# Reading side-chain swaps in a minibinder against a YchJ family protein

The target, a YchJ family protein from Kiloniella sp., or possibly one domain of it: MVETEMCPCGAGDPYDVCCCRFHSGLALPETAEQLMRSRYSAYVKQDVSYLRATLWPQYQKSFNELGTLLRAQDSRWLGLEVIASDRGQVTDKEGSVVFVARSVVNGVAHEQREKSLFRKKGRQWYYVKALSE

The starting design, a 68-residue minibinder: SKAAMLEQRKRAVRTALRVVDYALENGNSFEEAKAQFYKDISGYSDKDQAKDALDLRSLYYQYKYFPF

Structure prediction before any mutation:
Amino acid sequence: MVETEMCPCGAGDPYDVCCCRFHSGLALPETAEQLMRSRYSAYVKQDVSYLRATLWPQYQKSFNELGTLLRAQDSRWLGLEVIASDRGQVTDKEGSVVFVARSVVNGVAHEQREKSLFRKKGRQWYYVKALSE
Amino acid sequence: SKAAMLEQRKRAVRTALRVVDYALENGNSFEEAKAQFYKDISGYSDKDQAKDALDLRSLYYQYKYFPF
Repeated sequence: MVETEMCPCGAGDPYDVCCCRFHSGLALPETAEQLMRSRYSAYVKQDVSYLRATLWPQYQKSFNELGTLLRAQDSRWLGLEVIASDRGQVTDKEGSVVFVARSVVNGVAHEQREKSLFRKKGRQWYYVKALSE
Repeated sequence: SKAAMLEQRKRAVRTALRVVDYALENGNSFEEAKAQFYKDISGYSDKDQAKDALDLRSLYYQYKYFPF
């Protein structure tokens, strides 16, 4: 039986032809925005291995999967809004994305606005860190 | 089973996170809160306690200040 689910990232496509490609390893995100959207979807899907693997390589060893999993499990995700991006396109090696993620965490509404830095190493985009706005 | 052990560990970590939040609210340092929580962990060596202390700080930060 085929199930159709819209991708949590809000790009407007079904998950199976959107972020699922990245989570399954069939494709790599081509832009910083695609990576950021795929990381949001990974939180919704509780795919902590994907979240660790897409961190800037030097930060992967210090990533705490259990803490991340618990926060993802405690969150009811309401949506993602991408506000802006600077560079981070197919031919770039670096870029930033400004977004707002909304959730309910332990019954309390939560809103996270962040400007995030992304860098490309080889053919793969990585999340590096949050930036000051 | 693996699943049952994971659920038990998650519950223990949630309790630890609550204990740390409470201690910080009352003016204790993170290290003081952590030390109090782990004082009663019987069977652990100093090396194991150091490892758990590092893991709890990482857990606390990842839970409270998660990146996208």

The site on the target includes a largely helical stretch from Phe63 to Asp74 and an aromatic-rich patch around Arg39, Tyr40, Tyr43, Phe99 and Tyr127. The binder meets the stretch with its first and third helices, and the patch with its tail, Phe66 to Phe68.

All structures and binding outcomes here are computed from models of the complex, not measured. Each mutant is made from the running best and compared with it, beginning with the starting design.

## 1. Leu6Asp/Tyr63Asn

What happens when Leu6Asp/Tyr63Asn puts small polar side chains into the binder's first and third helices?

Prediction: Computed binding goes down, and the mutant has no reliable pose. Binder Leu6 only grazes target Leu66, but binder Tyr63 lies against target Leu70, Arg71 and Asp74, hydrogen bonding to the last two. Asparagine probably cannot cover that surface, though either swap could be responsible.

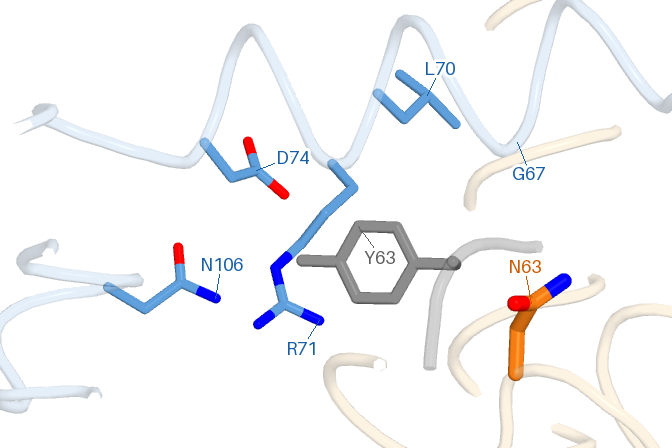
Tyr63Asn, laid onto the earlier pose near target Leu70, Arg71 and Asp74, with the old side chain gray, the new one orange and target residues blue. Only one of the repeated predictions is pictured each time, with dashes for its possible hydrogen bonds; the text goes by what most predictions agree on, which may be fewer bonds.

## 2. Arg14Gly/Pro67Leu

How does the binder fare with Arg14Gly/Pro67Leu, in the first helix and the tail?

Prediction: It comes out behind, with its placement uncertain. In the running best, Arg14 forms a salt bridge with target Asp74, while Pro67 rests on target Tyr127 and hydrogen bonds through its backbone to target Tyr43. Glycine cannot make that bridge and leucine lacks proline's rigidity, so both swaps may contribute.

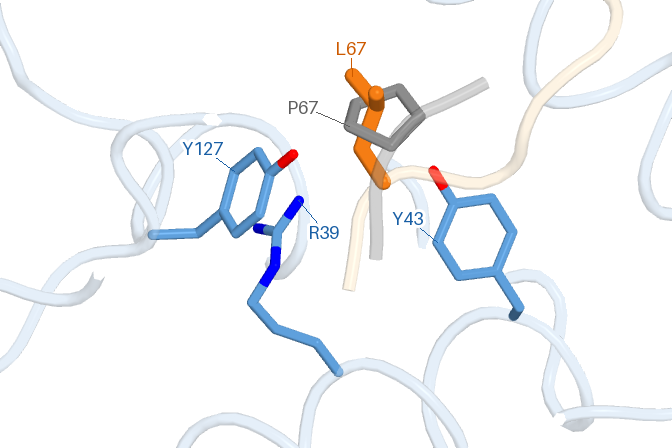
Pro67Leu with target Arg39, Tyr43 and Tyr127.

## 3. Lys64Phe

What does Lys64Phe do near the end of the binder's third helix?

Prediction: Predicted binding is much weaker, and no dependable pose emerges. Binder Lys64 merely brushes target Arg71, which does not explain so large a drop. Perhaps a flexible, charged side chain suits this edge of the interface better than a hydrophobic ring.

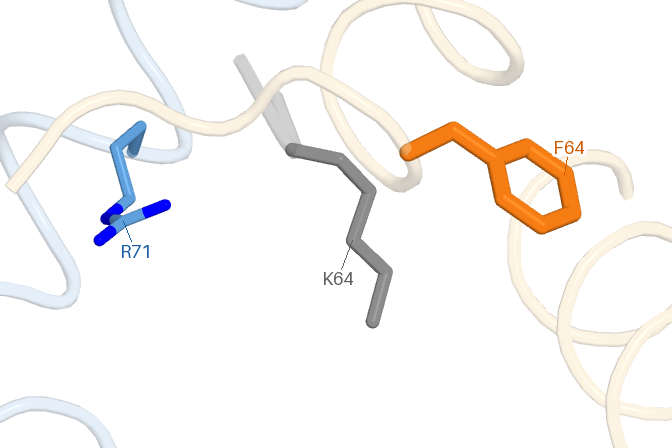
Lys64Phe, laid onto the earlier pose, beside target Arg71.

## 4. Arg14Asn/Tyr63Ile

What follows from Arg14Asn/Tyr63Ile, which shortens side chains on the binder's first and third helices?

Prediction: The pair is expected to reduce affinity sharply, and the model cannot place the mutant with confidence. Both original residues reach target Asp74. Asparagine has no charge to pair with it and isoleucine no hydroxyl to offer it, so that acid may be left without a partner.

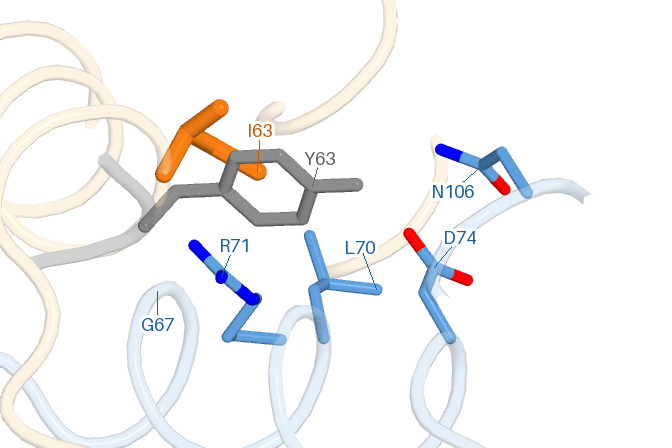
Tyr63Ile, laid onto the earlier pose, with target Leu70, Arg71 and Asp74.

## 5. Arg14Tyr/Gln62Leu

Where does Arg14Tyr/Gln62Leu leave the same two helices?

Prediction: The mutant falls far behind, without a trustworthy pose. Binder Gln62 sits against target Phe63 and Asn64 and hydrogen bonds to target Thr68. A leucine side chain cannot form that bond, and tyrosine cannot replace the salt bridge from binder Arg14. These likely losses cannot be separated.

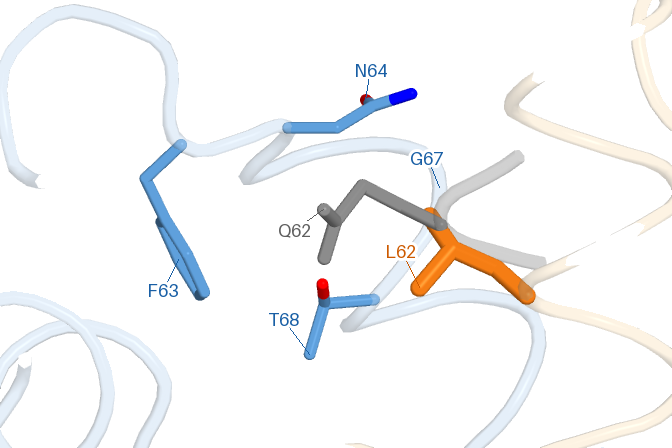
Gln62Leu with target Phe63, Asn64, Gly67 and Thr68.

## 6. Ala50Lys/Phe66Tyr

What comes of Ala50Lys/Phe66Tyr, adding a charge to the third helix and a hydroxyl to the tail?

Prediction: Computed binding goes up, and this mutant becomes the running best. Binder Tyr66 keeps phenylalanine's packing against target Tyr43, Arg71, Trp77 and Gln112, along with its backbone bond to Gln112. It adds side-chain hydrogen bonds to target His110 and Gln112. Nearby, binder Tyr63 now touches target Gly67, and binder Phe68 reaches target Met36.

A hydroxyl that finds polar partners while the ring stays packed is a plausible source of the gain. Binder position 50 has no steady contact before or after, but an indirect contribution remains possible.

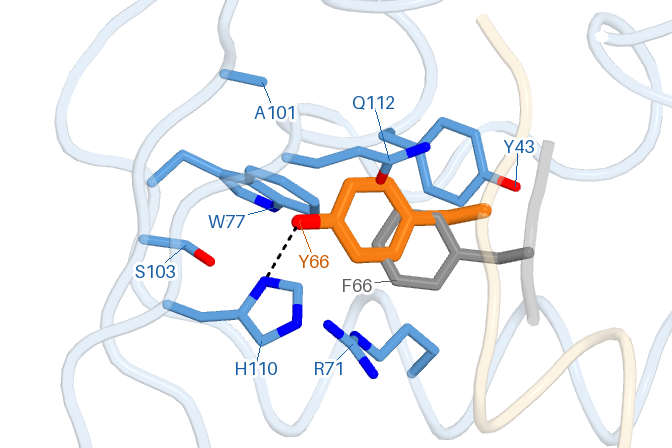
Phe66Tyr with target Tyr43, Arg71, Trp77, His110 and Gln112.

## 7. Lys10Glu/Lys64Gly

How does Lys10Glu/Lys64Gly, replacing lysines in the first and third helices, affect the binder?

Prediction: The swaps are strongly deleterious, and the pose is unresolved. In the running best, Lys10 leans on target Leu70, and the backbone of Lys64 hydrogen bonds to target Arg71. Glutamate might be repelled by target Asp74, while glycine could loosen the helix end that presents the backbone bond.

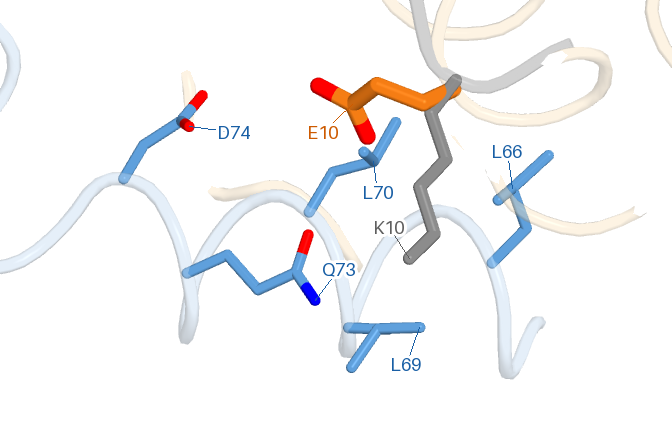
Lys10Glu, laid onto the earlier pose, with target Leu66, Leu70, Gln73 and Asp74.

## 8. Arg14Val/Pro67Trp

What is the effect of Arg14Val/Pro67Trp, which shrinks one binder side chain and enlarges another?

Prediction: Computed binding goes down. Binder Val14 still touches target Leu70 but lacks arginine's hydrogen bond to target Gln73 and salt bridge to Asp74. Binder Tyr63 also stops packing against that aspartate.

Binder Trp67 keeps proline's contacts with target Arg39 and Tyr127 and adds a backbone bond to Tyr43. Binder Arg18 and Tyr66 gain bonds to target Asn106 and Ser75, respectively. These additions apparently do not make up for the losses around Asp74 or for a less rigid tail.

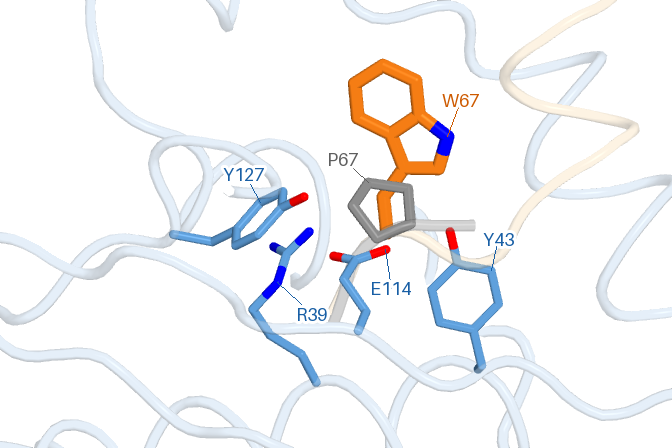
Pro67Trp with target Arg39, Tyr43, Glu114 and Tyr127.

## 9. Ser42Ala

What happens when Ser42Ala removes a hydroxyl from a binder loop?

Prediction: Computed binding falls steeply. Neither side chain has a steady contact with the target, yet binder Gln62 and Tyr63 both lose touch with target Gly67. The loop may help position the third helix, although the contacts say little about the size of the drop.

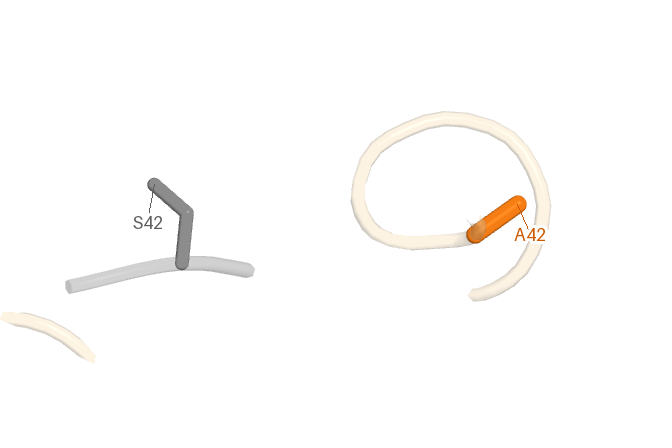
Ser42Ala, with the old binder laid onto the new pose and no target residue close enough to draw.

## 10. Ala3Lys

How does Ala3Lys play out at the start of the binder's first helix?

Prediction: It is expected to reduce affinity greatly. Neither residue engages the target, and only the packing of binder Gln62 against target Gly67 is lost. Positive charge is generally unfavorable at a helix's amino end, but the cause here is unclear.

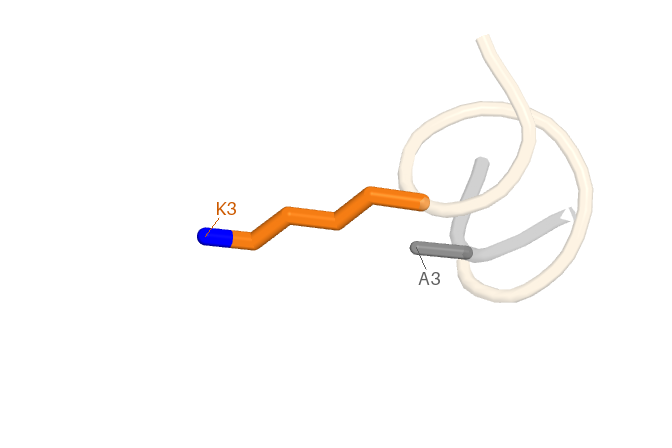
Ala3Lys, with no target residue close enough to draw.

## 11. Arg14Leu/Pro67Met

What does the binder make of Arg14Leu/Pro67Met, a pair of hydrophobic replacements?

Prediction: Predicted binding is far weaker. Binder Leu14 packs against target Leu70 and Asp74 but gives up arginine's polar bonds. Binder Met67 keeps proline's contacts, adding target Phe63 and a backbone bond to Tyr43.

Elsewhere, binder Arg18 takes over the salt bridge to target Asp74, and binder Gln62 bonds to the backbone of target Ser62 and Asn64. However, binder Ser58, Gln62 and Tyr63 lose contacts with target Asn64, Gly67 and Asp74, respectively. A substitute bridge seems insufficient when the third helix is disturbed.

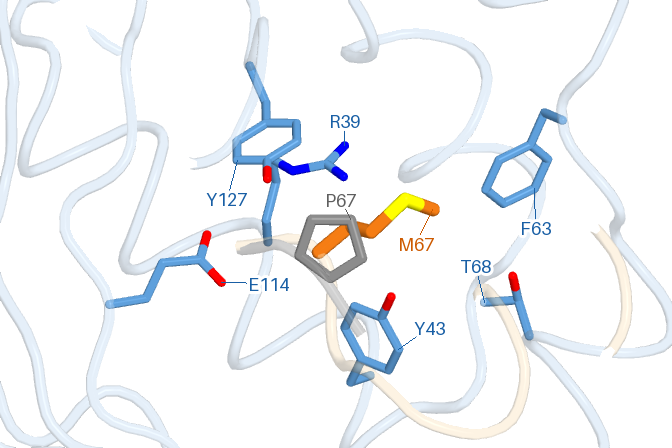
Pro67Met with target Arg39, Tyr43, Phe63 and Tyr127.

## 12. Lys10Arg

What changes with Lys10Arg, which keeps the charge in the binder's first helix?

Prediction: The mutant comes out behind. Arginine rests on target Leu70 just as lysine does, so the contacts do not account for the decline. Positive charge alone appears not to be enough here.

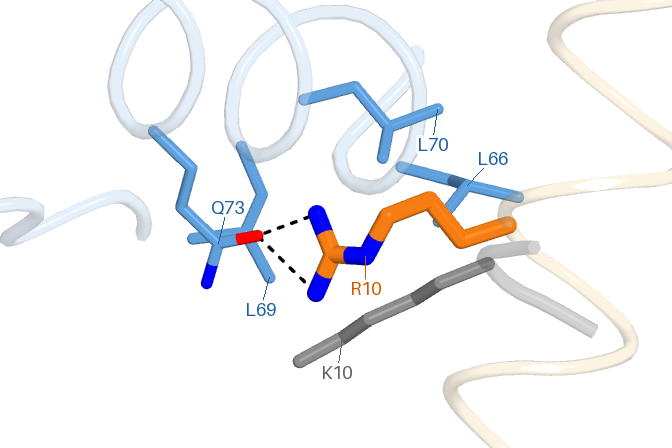
Lys10Arg with target Leu66, Leu69, Leu70 and Gln73.

## 13. Asp46Glu

What results when Asp46Glu lengthens an acidic side chain in the binder's third helix?

Prediction: The swap is expected to enhance affinity greatly, and it joins Ala50Lys/Phe66Tyr in the running best. Position 46 has no steady target contact in either form. Instead, binder Leu17 now packs against target Gly67 and Arg71, and binder Asp21 forms a salt bridge with Arg71. Binder Gln62 gives up packing on target Asn64 and Gly67, and binder Tyr63 also leaves Gly67.

Glutamate generally favors helices more than aspartate does. It may adjust the binder's fold so that more of the first helix meets the target.

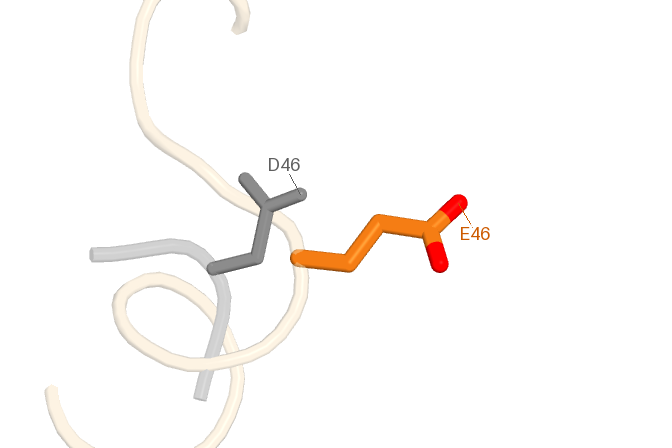
Asp46Glu, with the old binder laid onto the new pose and no target residue close enough to draw.

## 14. Ala35Lys/Gln49Arg

How does Ala35Lys/Gln49Arg, adding positive charge to the second and third helices, compare?

Prediction: The pair is about neutral, so the running best stands. Neither binder position holds a contact with the target before or after. Each swap could be harmless, or their effects could cancel.

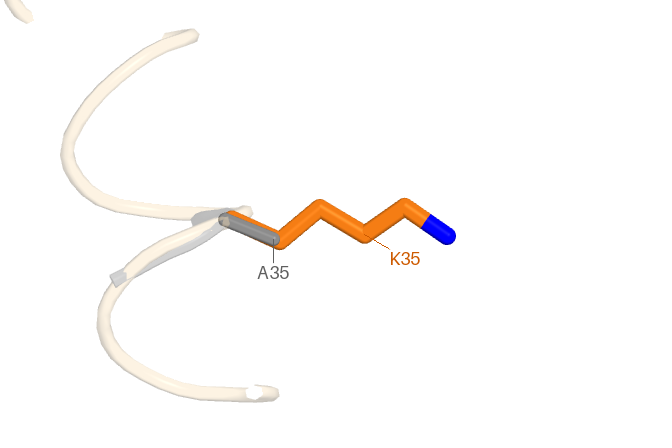
Ala35Lys, with no target residue close enough to draw.

## 15. Gln36Glu

What about Gln36Glu, which adds negative charge to the binder's second helix?

Prediction: Computed binding is essentially unchanged, and the swap is not kept. Neither residue has a steady target contact, and their similar shapes probably suit the helix equally.

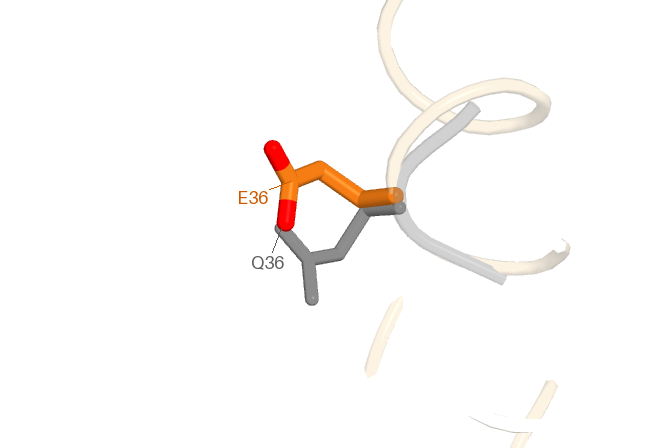
Gln36Glu, with no target residue close enough to draw.

## 16. Gln49Arg

What does Gln49Arg do on its own in the binder's third helix?

Prediction: Predicted binding is much weaker. Position 49 still makes no steady contact, but the pose shifts. Binder Leu17 leaves target Gly67 and Arg71, and binder Asp21 loses its salt bridge. New contacts from binder Lys10, Arg14 and Gln62 to target Gln73, Asp74 and Asn64, respectively, seem not to compensate.

The same swap is tolerated alongside Ala35Lys, so its effect appears to depend on context, for reasons the contacts do not reveal.

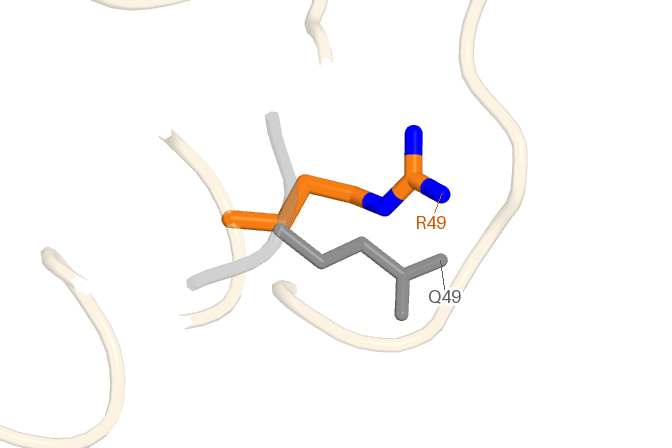
Gln49Arg, with the old binder laid onto the new pose and no target residue close enough to draw.

## What this target wants from a binder

The overall best design carries Asp46Glu/Ala50Lys/Phe66Tyr: SKAAMLEQRKRAVRTALRVVDYALENGNSFEEAKAQFYKDISGYSEKDQKKDALDLRSLYYQYKYYPF

Its predicted binding is far stronger than the starting design's, and its interface is modelled with confidence.

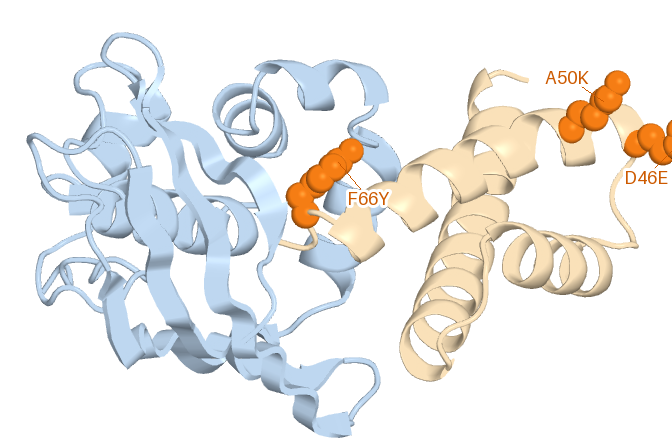
The final complex, with the target pale blue, the binder pale orange and the side chains that differ from the start as orange spheres.

Along the binder's first helix, the predictions favor hydrocarbon surface from Arg9, Lys10, Val13 and Leu17 against the target's Leu66 to Arg71 stretch. They also favor complementary charges, with binder Arg14 facing target Asp74 and binder Asp21 facing target Arg71. On the third helix, polar Asp55, Ser58 and Gln62 bond to target Asn64, with Gln62 also reaching Thr68. Binder Leu59 packs against target Asn64, and the ring of binder Tyr63 against target Arg71.

In the tail, the predictions favor aromatic residues flanking Pro67. Binder Phe68 nestles among target Arg39, Tyr40, Tyr43, Phe99 and Tyr127. Binder Tyr66 ends up against target Leu55, Tyr59 and Tyr127 and bonds to Ser62. These differ from its earlier partners, so its exact seat is less certain.

The predictions disfavor replacing binder Lys10 or Lys64. The same goes for Arg14, Gln62, Tyr63 and Pro67, though these are changed only in pairs. Positions away from the target also need care: Ala3Lys, Ser42Ala and Gln49Arg alone each sharply lower computed binding, while glutamate at position 46 is strongly favored.